# Side-chain substitutions in a nanobody against a DUF2188 protein

A binder at this site has to cover a helix and a neighbouring strand on which hydrophobic side chains sit among charged and polar ones. Burying nonpolar surface is generally favorable, but a polar group that loses its water needs a new partner. The target is a DUF2188 domain-containing protein from Rhodanobacteraceae, possibly just one domain of it, and the binder is a nanobody (VHH). All structures and effects on binding described here are computed predictions, not measurements.

Target sequence: MEARDLGDTITFYLPQGSAGAEAYAVFQDRQHLGGFPTREESLQFALARAHVIRETRTVPIRLRIEDDAGVWLTRDALAEAVAADSE

Starting nanobody: EVQLVESGGGLVQPGGSLTLSCAASGFIGNILLEAWYRQAPGKKRELVAGILGTGTTYYMDSVKGRFTISRDNAKNSVYLQMNSLRAEDTAVYYCATFLRVRGEFYWVWGQGTLVTVSS

Co-folded model of the target and the binder:
């Protein structure tokens, strides 16, 4: 009866920054959603998008964030803080 | 509680312009970003444009270059200037604010204002 839930998982990808005003890209699955000047801004954008989705869907929503060493870290989008240094 | 009221919607011909306004009232709290979403008949509500607390703006590709979001902090208001309007821009437009209050994140939504682009 139930389809595999893994196909319904939504993942936001936040790659390591490049140069320029759109250095920090945000993808939802394979769709490029935008680019931002800082990691904090890209994270705020992704969290806002995740919380809109949660208003109408119950599927898992993950953040995959590439750190400065090129290592991808995975977190639950709905448990993530706004930004570590914003306070 | 924050309350949002949109205004400025209406009927306009293709190629025309409208300015949408969103006035915020009540307790404002810790605002992370403000955005405009729209919902066309039979479609999902979609992001149009947003502005972060830092002032950085972002736009979906379909409106980039035609729409401009701005904020007037003294008036607690956000604006969407819509130029070069097309039939596919017809939708109910919602202003929305993304907040953090007591460690929780949530969106506050306005009631919507209708924009119709038709000859």
């Amino acid at each position: 009866m139930e389809a595999r839930d893994l196909g319904d998982t939504i993942t936001f990808y936040l790659p390591q920054g490049s140069a320029g005003a759109e250095a920090y890209a945000v993808f939802q699955d394979r769709q490029h959603l935008g680019g931002f000047p800082t990691r904090e801004e890209s994270l705020q954008f992704a969290l806002a998008r995740a919380h809109v989705i949660r208003e109408t869907r119950t599927v898992p929503i993950r953040l995959r964030i590439e750190d400065d060493a090129g290592v991808w870290l995975t977190r639950d989008a709905l448990a993530e803080a706004v930004a570590a240094d914003s306070e | 509680e924050v309350q949002l009221v949109e205004s400025g919607g209406g009927l306009v011909q293709p190629g025309g312009s409208l300015t949408l306004s969103c006035a915020a009232s009540g307790f404002i709290g810790n605002i992370l970003l403000e955005a405009w979403y729209r919902q066309a008949p039979g479609k999902k509500r979609e992001l149009v444009a947003g502005i972060l607390g830092t002032g950085t703006t972002y736009y979906m590709d379909s409106v980039k270059g035609r729409f401009t979001i701005s904020r007037d902090n003294a008036k607690n208001s956000v604006y969407l200037q819509m130029n070069s309007l097309r039939a596919e821009d017809t939708a109910v437009y919602y202003c929305a604010t993304f907040l953090r209050v007591r460690g929780e994140f949530y969106w506050v939504w306005g009631q919507g204002t209708l924009v119709t682009v038709s000859s």

Residues are numbered sequentially along each chain, not by an antibody scheme. Each trial makes a substitution in the parent sequence, meaning the best design so far, and is compared with it.

## Trial 1: Tyr58Phe

Nanobody Tyr58, in CDR2, rests against the target's Phe36 and Phe45, and Tyr58Phe removes only its hydroxyl. The variant is predicted to bind worse and is not kept. No reliable pose emerges for it, but since the ring is preserved, the hydroxyl probably contributes something of its own.

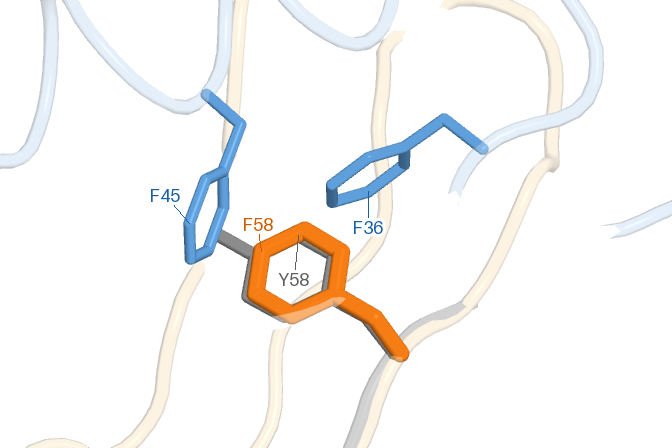
Tyr58Phe laid onto the parent's pose, with the old side chain in gray, the new one in orange, and target Phe36 and Phe45 in blue. Here and below, any dashes link polar atoms that lie close in one sampled model; some don't hold up in repeat predictions, and the text doesn't count them.

## Trial 2: Phe98Met

Phe98Met puts a flexible chain in place of a CDR3 ring that lies against Leu47, Ala48 and His51 on the target helix. This is expected to reduce affinity sharply, so Phe98 stays. The variant cannot be placed on the target with confidence. Methionine is also hydrophobic, which suggests that the ring's flat, rigid shape matters here.

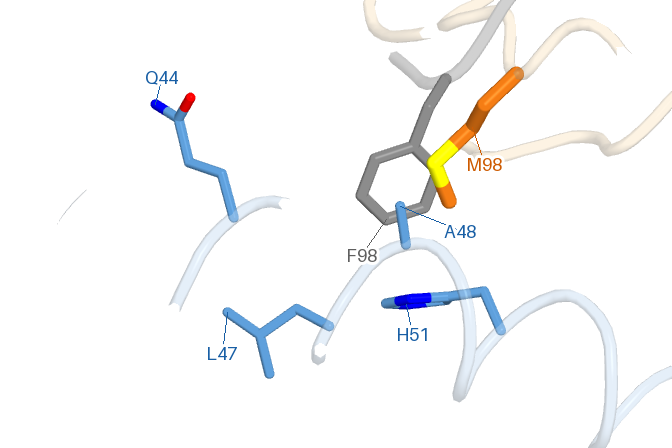
Phe98Met beside target Gln44, Leu47, Ala48 and His51.

## Trial 3: Thr54Tyr

In CDR2, Thr54 forms a hydrogen bond with the target's Glu41. Thr54Tyr is expected to hurt a great deal, and the parent sequence stands. The new contacts are uncertain. Tyrosine also has a hydroxyl, but carries it much farther from the backbone, probably too far out to make the same bond.

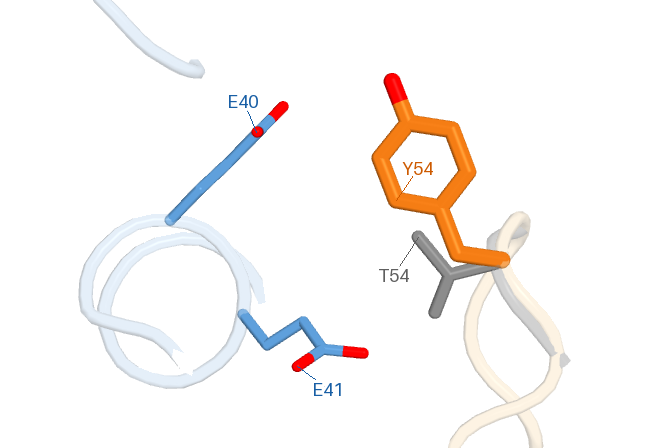
Thr54Tyr laid onto the parent's pose, with target Glu40 and Glu41.

## Trial 4: Phe105Leu

Phe105 of CDR3 touches the target's His51 and Ala81, and Phe105Leu exchanges its ring for a smaller, branched side chain. Predicted to bind better, this variant becomes the parent sequence. Leu105 still leans on His51 and gains no partner, so the contacts do not explain the improvement. A smaller residue may simply fit more easily.

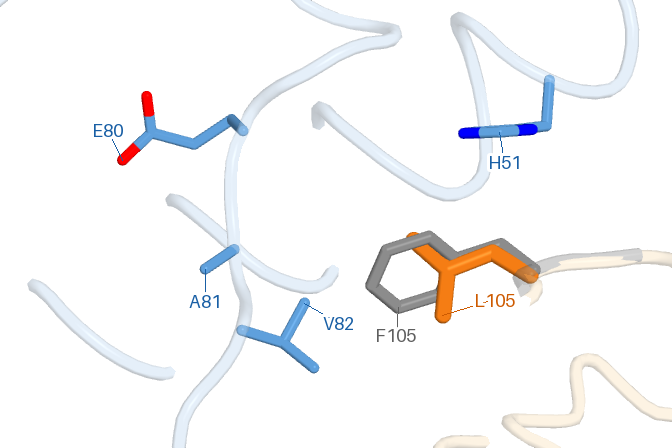
Phe105Leu with target His51, Glu80, Ala81 and Val82.

## Trial 5: Trp107Glu

Trp107, in CDR3, covers the target's Ala48, His51 and Val52 and hydrogen-bonds to the backbone of Ala48. With Trp107Glu, the nanobody is predicted to bind far worse, and tryptophan is retained. Modelling gives no dependable complex. Glutamate lacks both the broad indole surface and its hydrogen-bond donor, and would probably bring a charge onto a largely nonpolar patch.

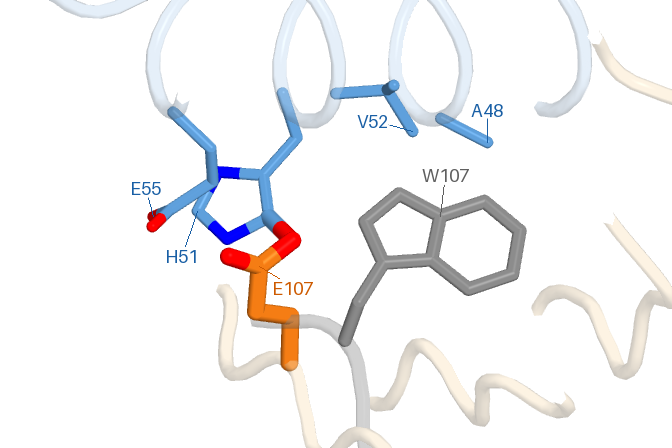
Trp107Glu beside target Ala48, His51, Val52 and Glu55.

## Trial 6: Thr54Ile

Thr54Ile keeps the branched shape of the CDR2 threonine, which both touches and hydrogen-bonds to the target's Glu41, but makes it nonpolar. A large loss of affinity is expected, so the substitution is dropped. The variant has no trustworthy pose. Together with the tyrosine result, this suggests that Glu41 needs a hydrogen-bond donor on a short side chain.

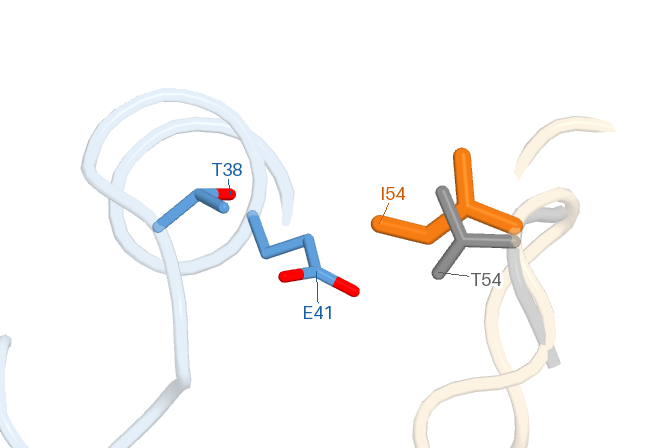
Thr54Ile laid onto the parent's pose, with target Thr38 and Glu41.

## Trial 7: Phe98Asn

Phe98Asn places a small polar amide where the CDR3 ring meets the target's Leu47, Ala48 and His51. It is expected to hurt severely, leaving the parent sequence unchanged. How this variant would sit is unclear, but asparagine, like methionine, probably cannot reproduce the ring's fit against the helix.

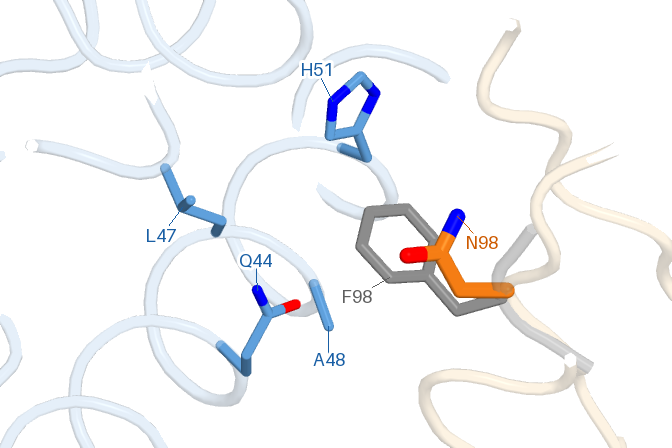
Phe98Asn with target Gln44, Leu47, Ala48 and His51.

## Trial 8: Gly53Ser

Gly53 lies in CDR2 and has no consistent contact with the target. Gly53Ser is expected to enhance affinity and is carried forward. The serine has no regular partner in this model either, so direct contacts do not account for the gain. Serine allows fewer backbone conformations than glycine, and may steady the loop that presents Leu52, Thr54 and Thr56 to the target's Glu41.

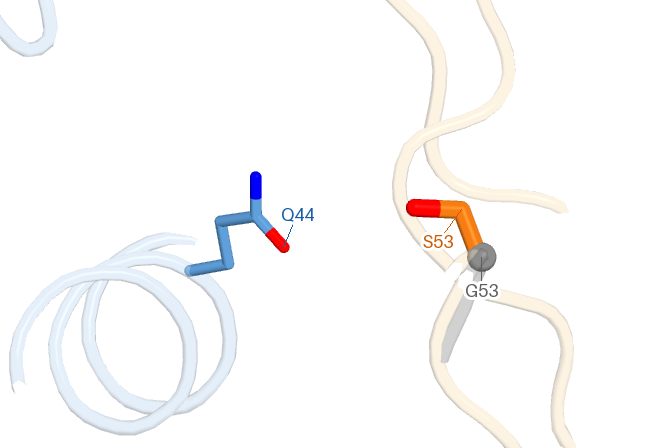
Gly53Ser beside target Gln44.

## Trial 9: Leu33Tyr

Leu33, in CDR1, sits against the target's Ala48, and Leu33Tyr introduces a large aromatic ring there. The variant is predicted to bind much worse and is set aside. Its position on the target is unresolved. One plausible reason is that the ring is too bulky for the space beside the helix.

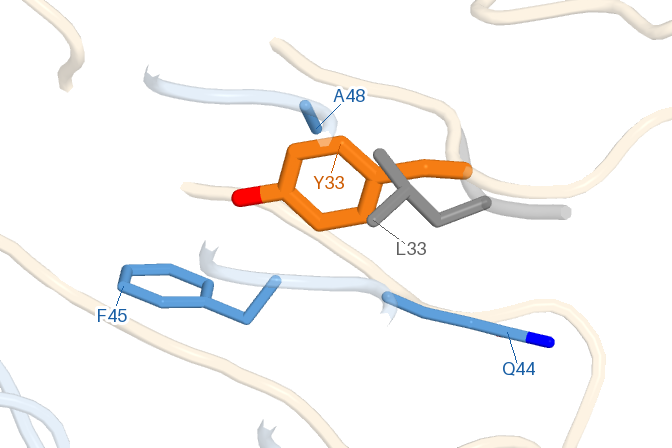
Leu33Tyr with target Gln44, Phe45 and Ala48.

## Trial 10: Arg100Gly

Arg100Gly removes a long, positively charged CDR3 side chain that has no persistent target partner in the parent sequence. The substitution is expected to reduce affinity greatly, so Arg100 remains. No reliable complex is obtained, and the parent's contacts offer no explanation. Glycine may loosen CDR3, or the lost charge may have been attracting acidic target residues nearby.

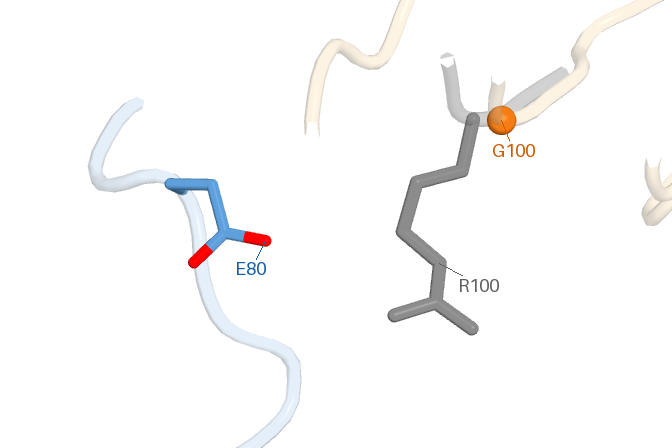
Arg100Gly laid onto the parent's pose, with target Glu80.

## Trial 11: Leu33His

Leu33His replaces the CDR1 leucine that touches the target's Ala48 with a polar ring. This is expected to hurt, and it is not adopted. His33 still reaches Ala48, so that contact alone does not decide the outcome. As with tyrosine, a rigid ring may fit this space poorly, and histidine gains no polar partner in return.

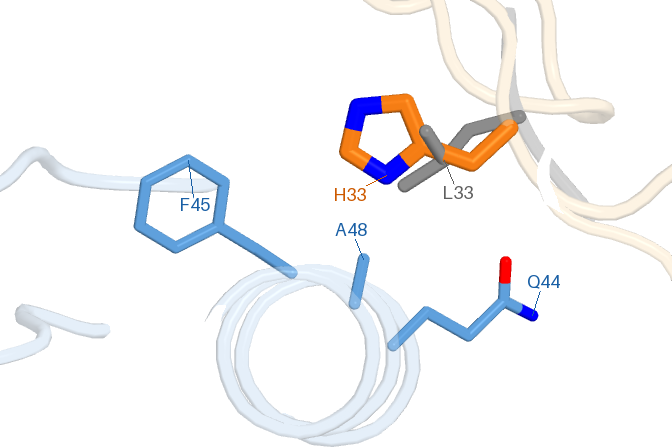
Leu33His beside target Gln44, Phe45 and Ala48.

## Trial 12: Leu33Glu

Leu33Glu puts a flexible, negatively charged side chain at the same CDR1 position next to the target's Ala48. The nanobody is predicted to bind better, and Glu33 joins Ser53 and Leu105 in the parent sequence.

Glu33 trades the Ala48 contact for a salt bridge with the target's Arg49. Elsewhere, nanobody Tyr37 gains a hydrogen bond to that arginine, the backbone of nanobody Leu32 gains one to target Gln44, and nanobody Leu47 settles against target Phe45. Nanobody Trp109 loses its packing against target Glu55. Charge pairing probably drives the gain, perhaps helped by a small adjustment of the surrounding interface.

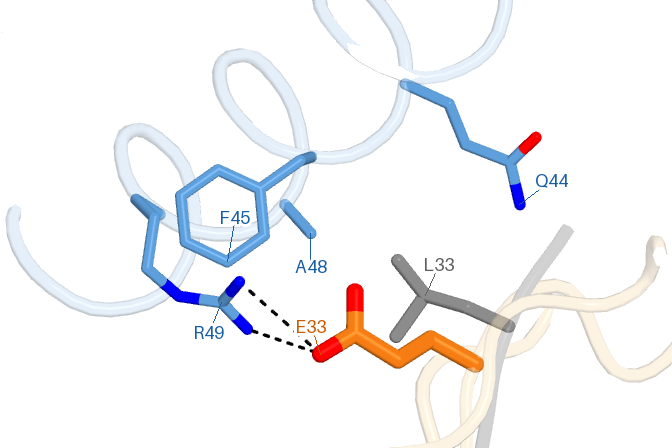
Leu33Glu with target Gln44, Phe45, Ala48 and Arg49.

## Trial 13: Phe98Ser

In the current parent sequence, Phe98 of CDR3 contacts the target's Ala48 and His51. Shrinking it through Phe98Ser is expected to cut affinity steeply, so the ring stays. Ser98 makes no lasting contact with the target. The parent's hydrogen bond from Ser53 to target Gln44 also disappears, as does the contact of Leu105 with target Ala81, suggesting that the ring helps seat other parts of the nanobody.

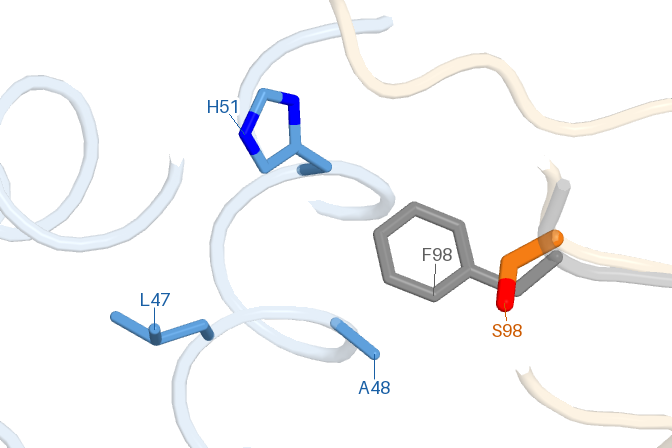
Phe98Ser beside target Leu47, Ala48 and His51.

## Trial 14: Leu105Asn

Leu105 in CDR3 now lies against the target's His51 and Ala81, and Leu105Asn substitutes a polar residue of similar size. Predicted binding is about the same, and the parent sequence keeps leucine. Asn105 only grazes His51. Close hydrophobic contact therefore seems dispensable here, and leucine's earlier advantage may have come from removing the ring.

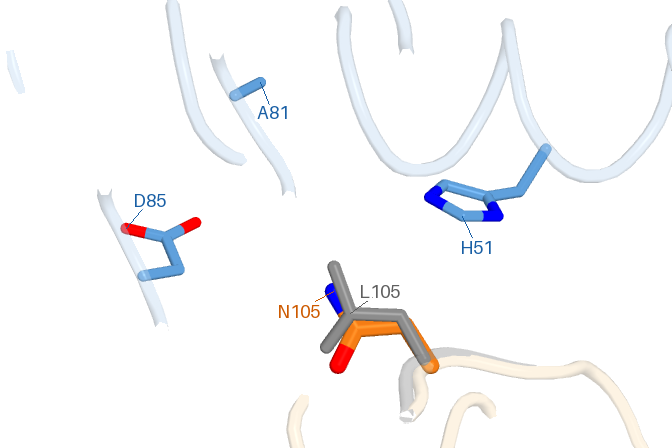
Leu105Asn with target His51, Ala81 and Asp85.

## Trial 15: Ser53Pro

Ser53Pro alters the CDR2 serine, which in this parent sequence hydrogen-bonds to the target's Gln44. The variant is predicted to bind worse, so serine is retained. Pro53 merely brushes Gln44. Proline cannot donate a hydrogen bond, and its ring may also force an unsuitable shape on the loop.

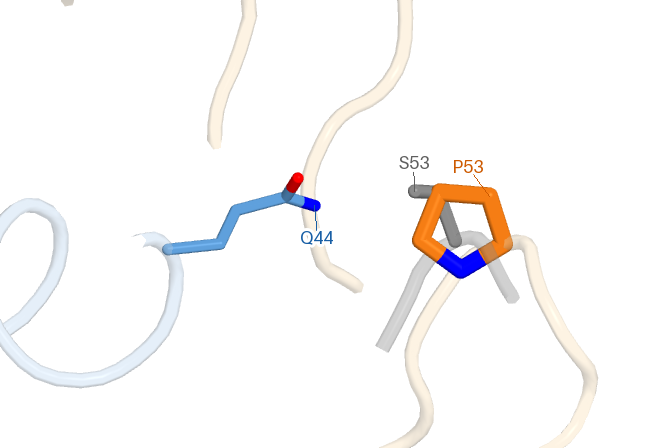
Ser53Pro beside target Gln44.

## Trial 16: Leu32Thr

Leu32, in CDR1, hydrogen-bonds to the target's Gln44 through its backbone. Leu32Thr is expected to make little difference and is not carried forward. Thr32 makes the same bond, probably because a main-chain interaction depends little on which of these side chains is attached.

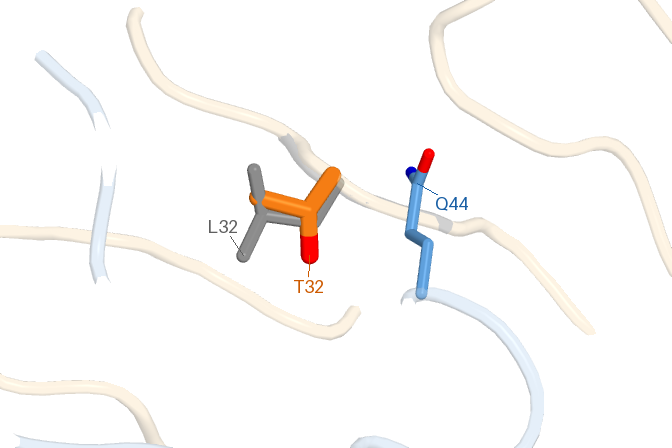
Leu32Thr with target Gln44.

## The resulting design

The best design of the series carries Leu33Glu, Gly53Ser and Phe105Leu. It is predicted to bind far better than the starting nanobody, with moderate confidence in the modelled interface. In this complex Arg100 forms a salt bridge with the target's Asp85, a possible clue to the Arg100Gly result.

Final nanobody: EVQLVESGGGLVQPGGSLTLSCAASGFIGNILEEAWYRQAPGKKRELVAGILSTGTTYYMDSVKGRFTISRDNAKNSVYLQMNSLRAEDTAVYYCATFLRVRGELYWVWGQGTLVTVSS

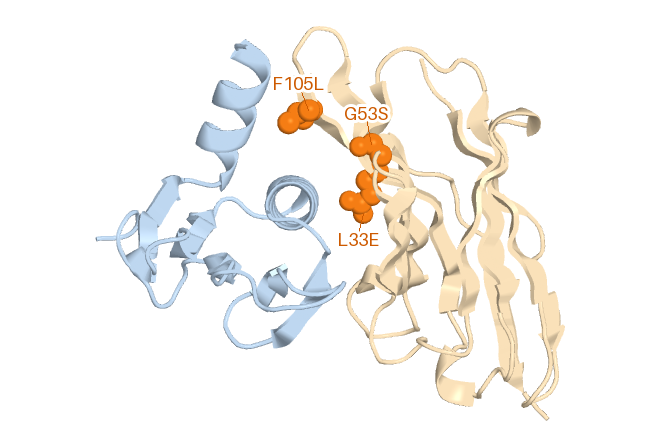
The whole final complex, with the target in pale blue, the nanobody in pale orange, and the side chains from Leu33Glu, Gly53Ser and Phe105Leu as orange spheres.

## What this target wants from a binder

The predictions favor aromatic side chains, Phe98 and Trp107, against the target helix around Ala48 and His51. Framework residues extend the cover, with nanobody Tyr37 and Trp109 on target Val52 and nanobody Leu47 on target Phe45, although no trial varies them.

Around this core, the predictions favor matched polar partners. The target's Arg49 pairs with an acidic Glu33 and the hydroxyls of Tyr37 and Tyr58. Its Glu41 takes hydrogen bonds from the short side chains of Thr54 and Thr56, its Gln44 bonds with Ser53 and the Leu32 backbone, and its Asp85 pairs with Arg100.

Nanobody positions 32 and 105 appear more tolerant, though leucine is preferred to phenylalanine at 105. The predictions argue against tyrosine or histidine at 33, glycine or proline at 53, bulky or nonpolar residues at 54, loss of the hydroxyl at 58, glycine at 100, and giving up the rings at 98 and 107.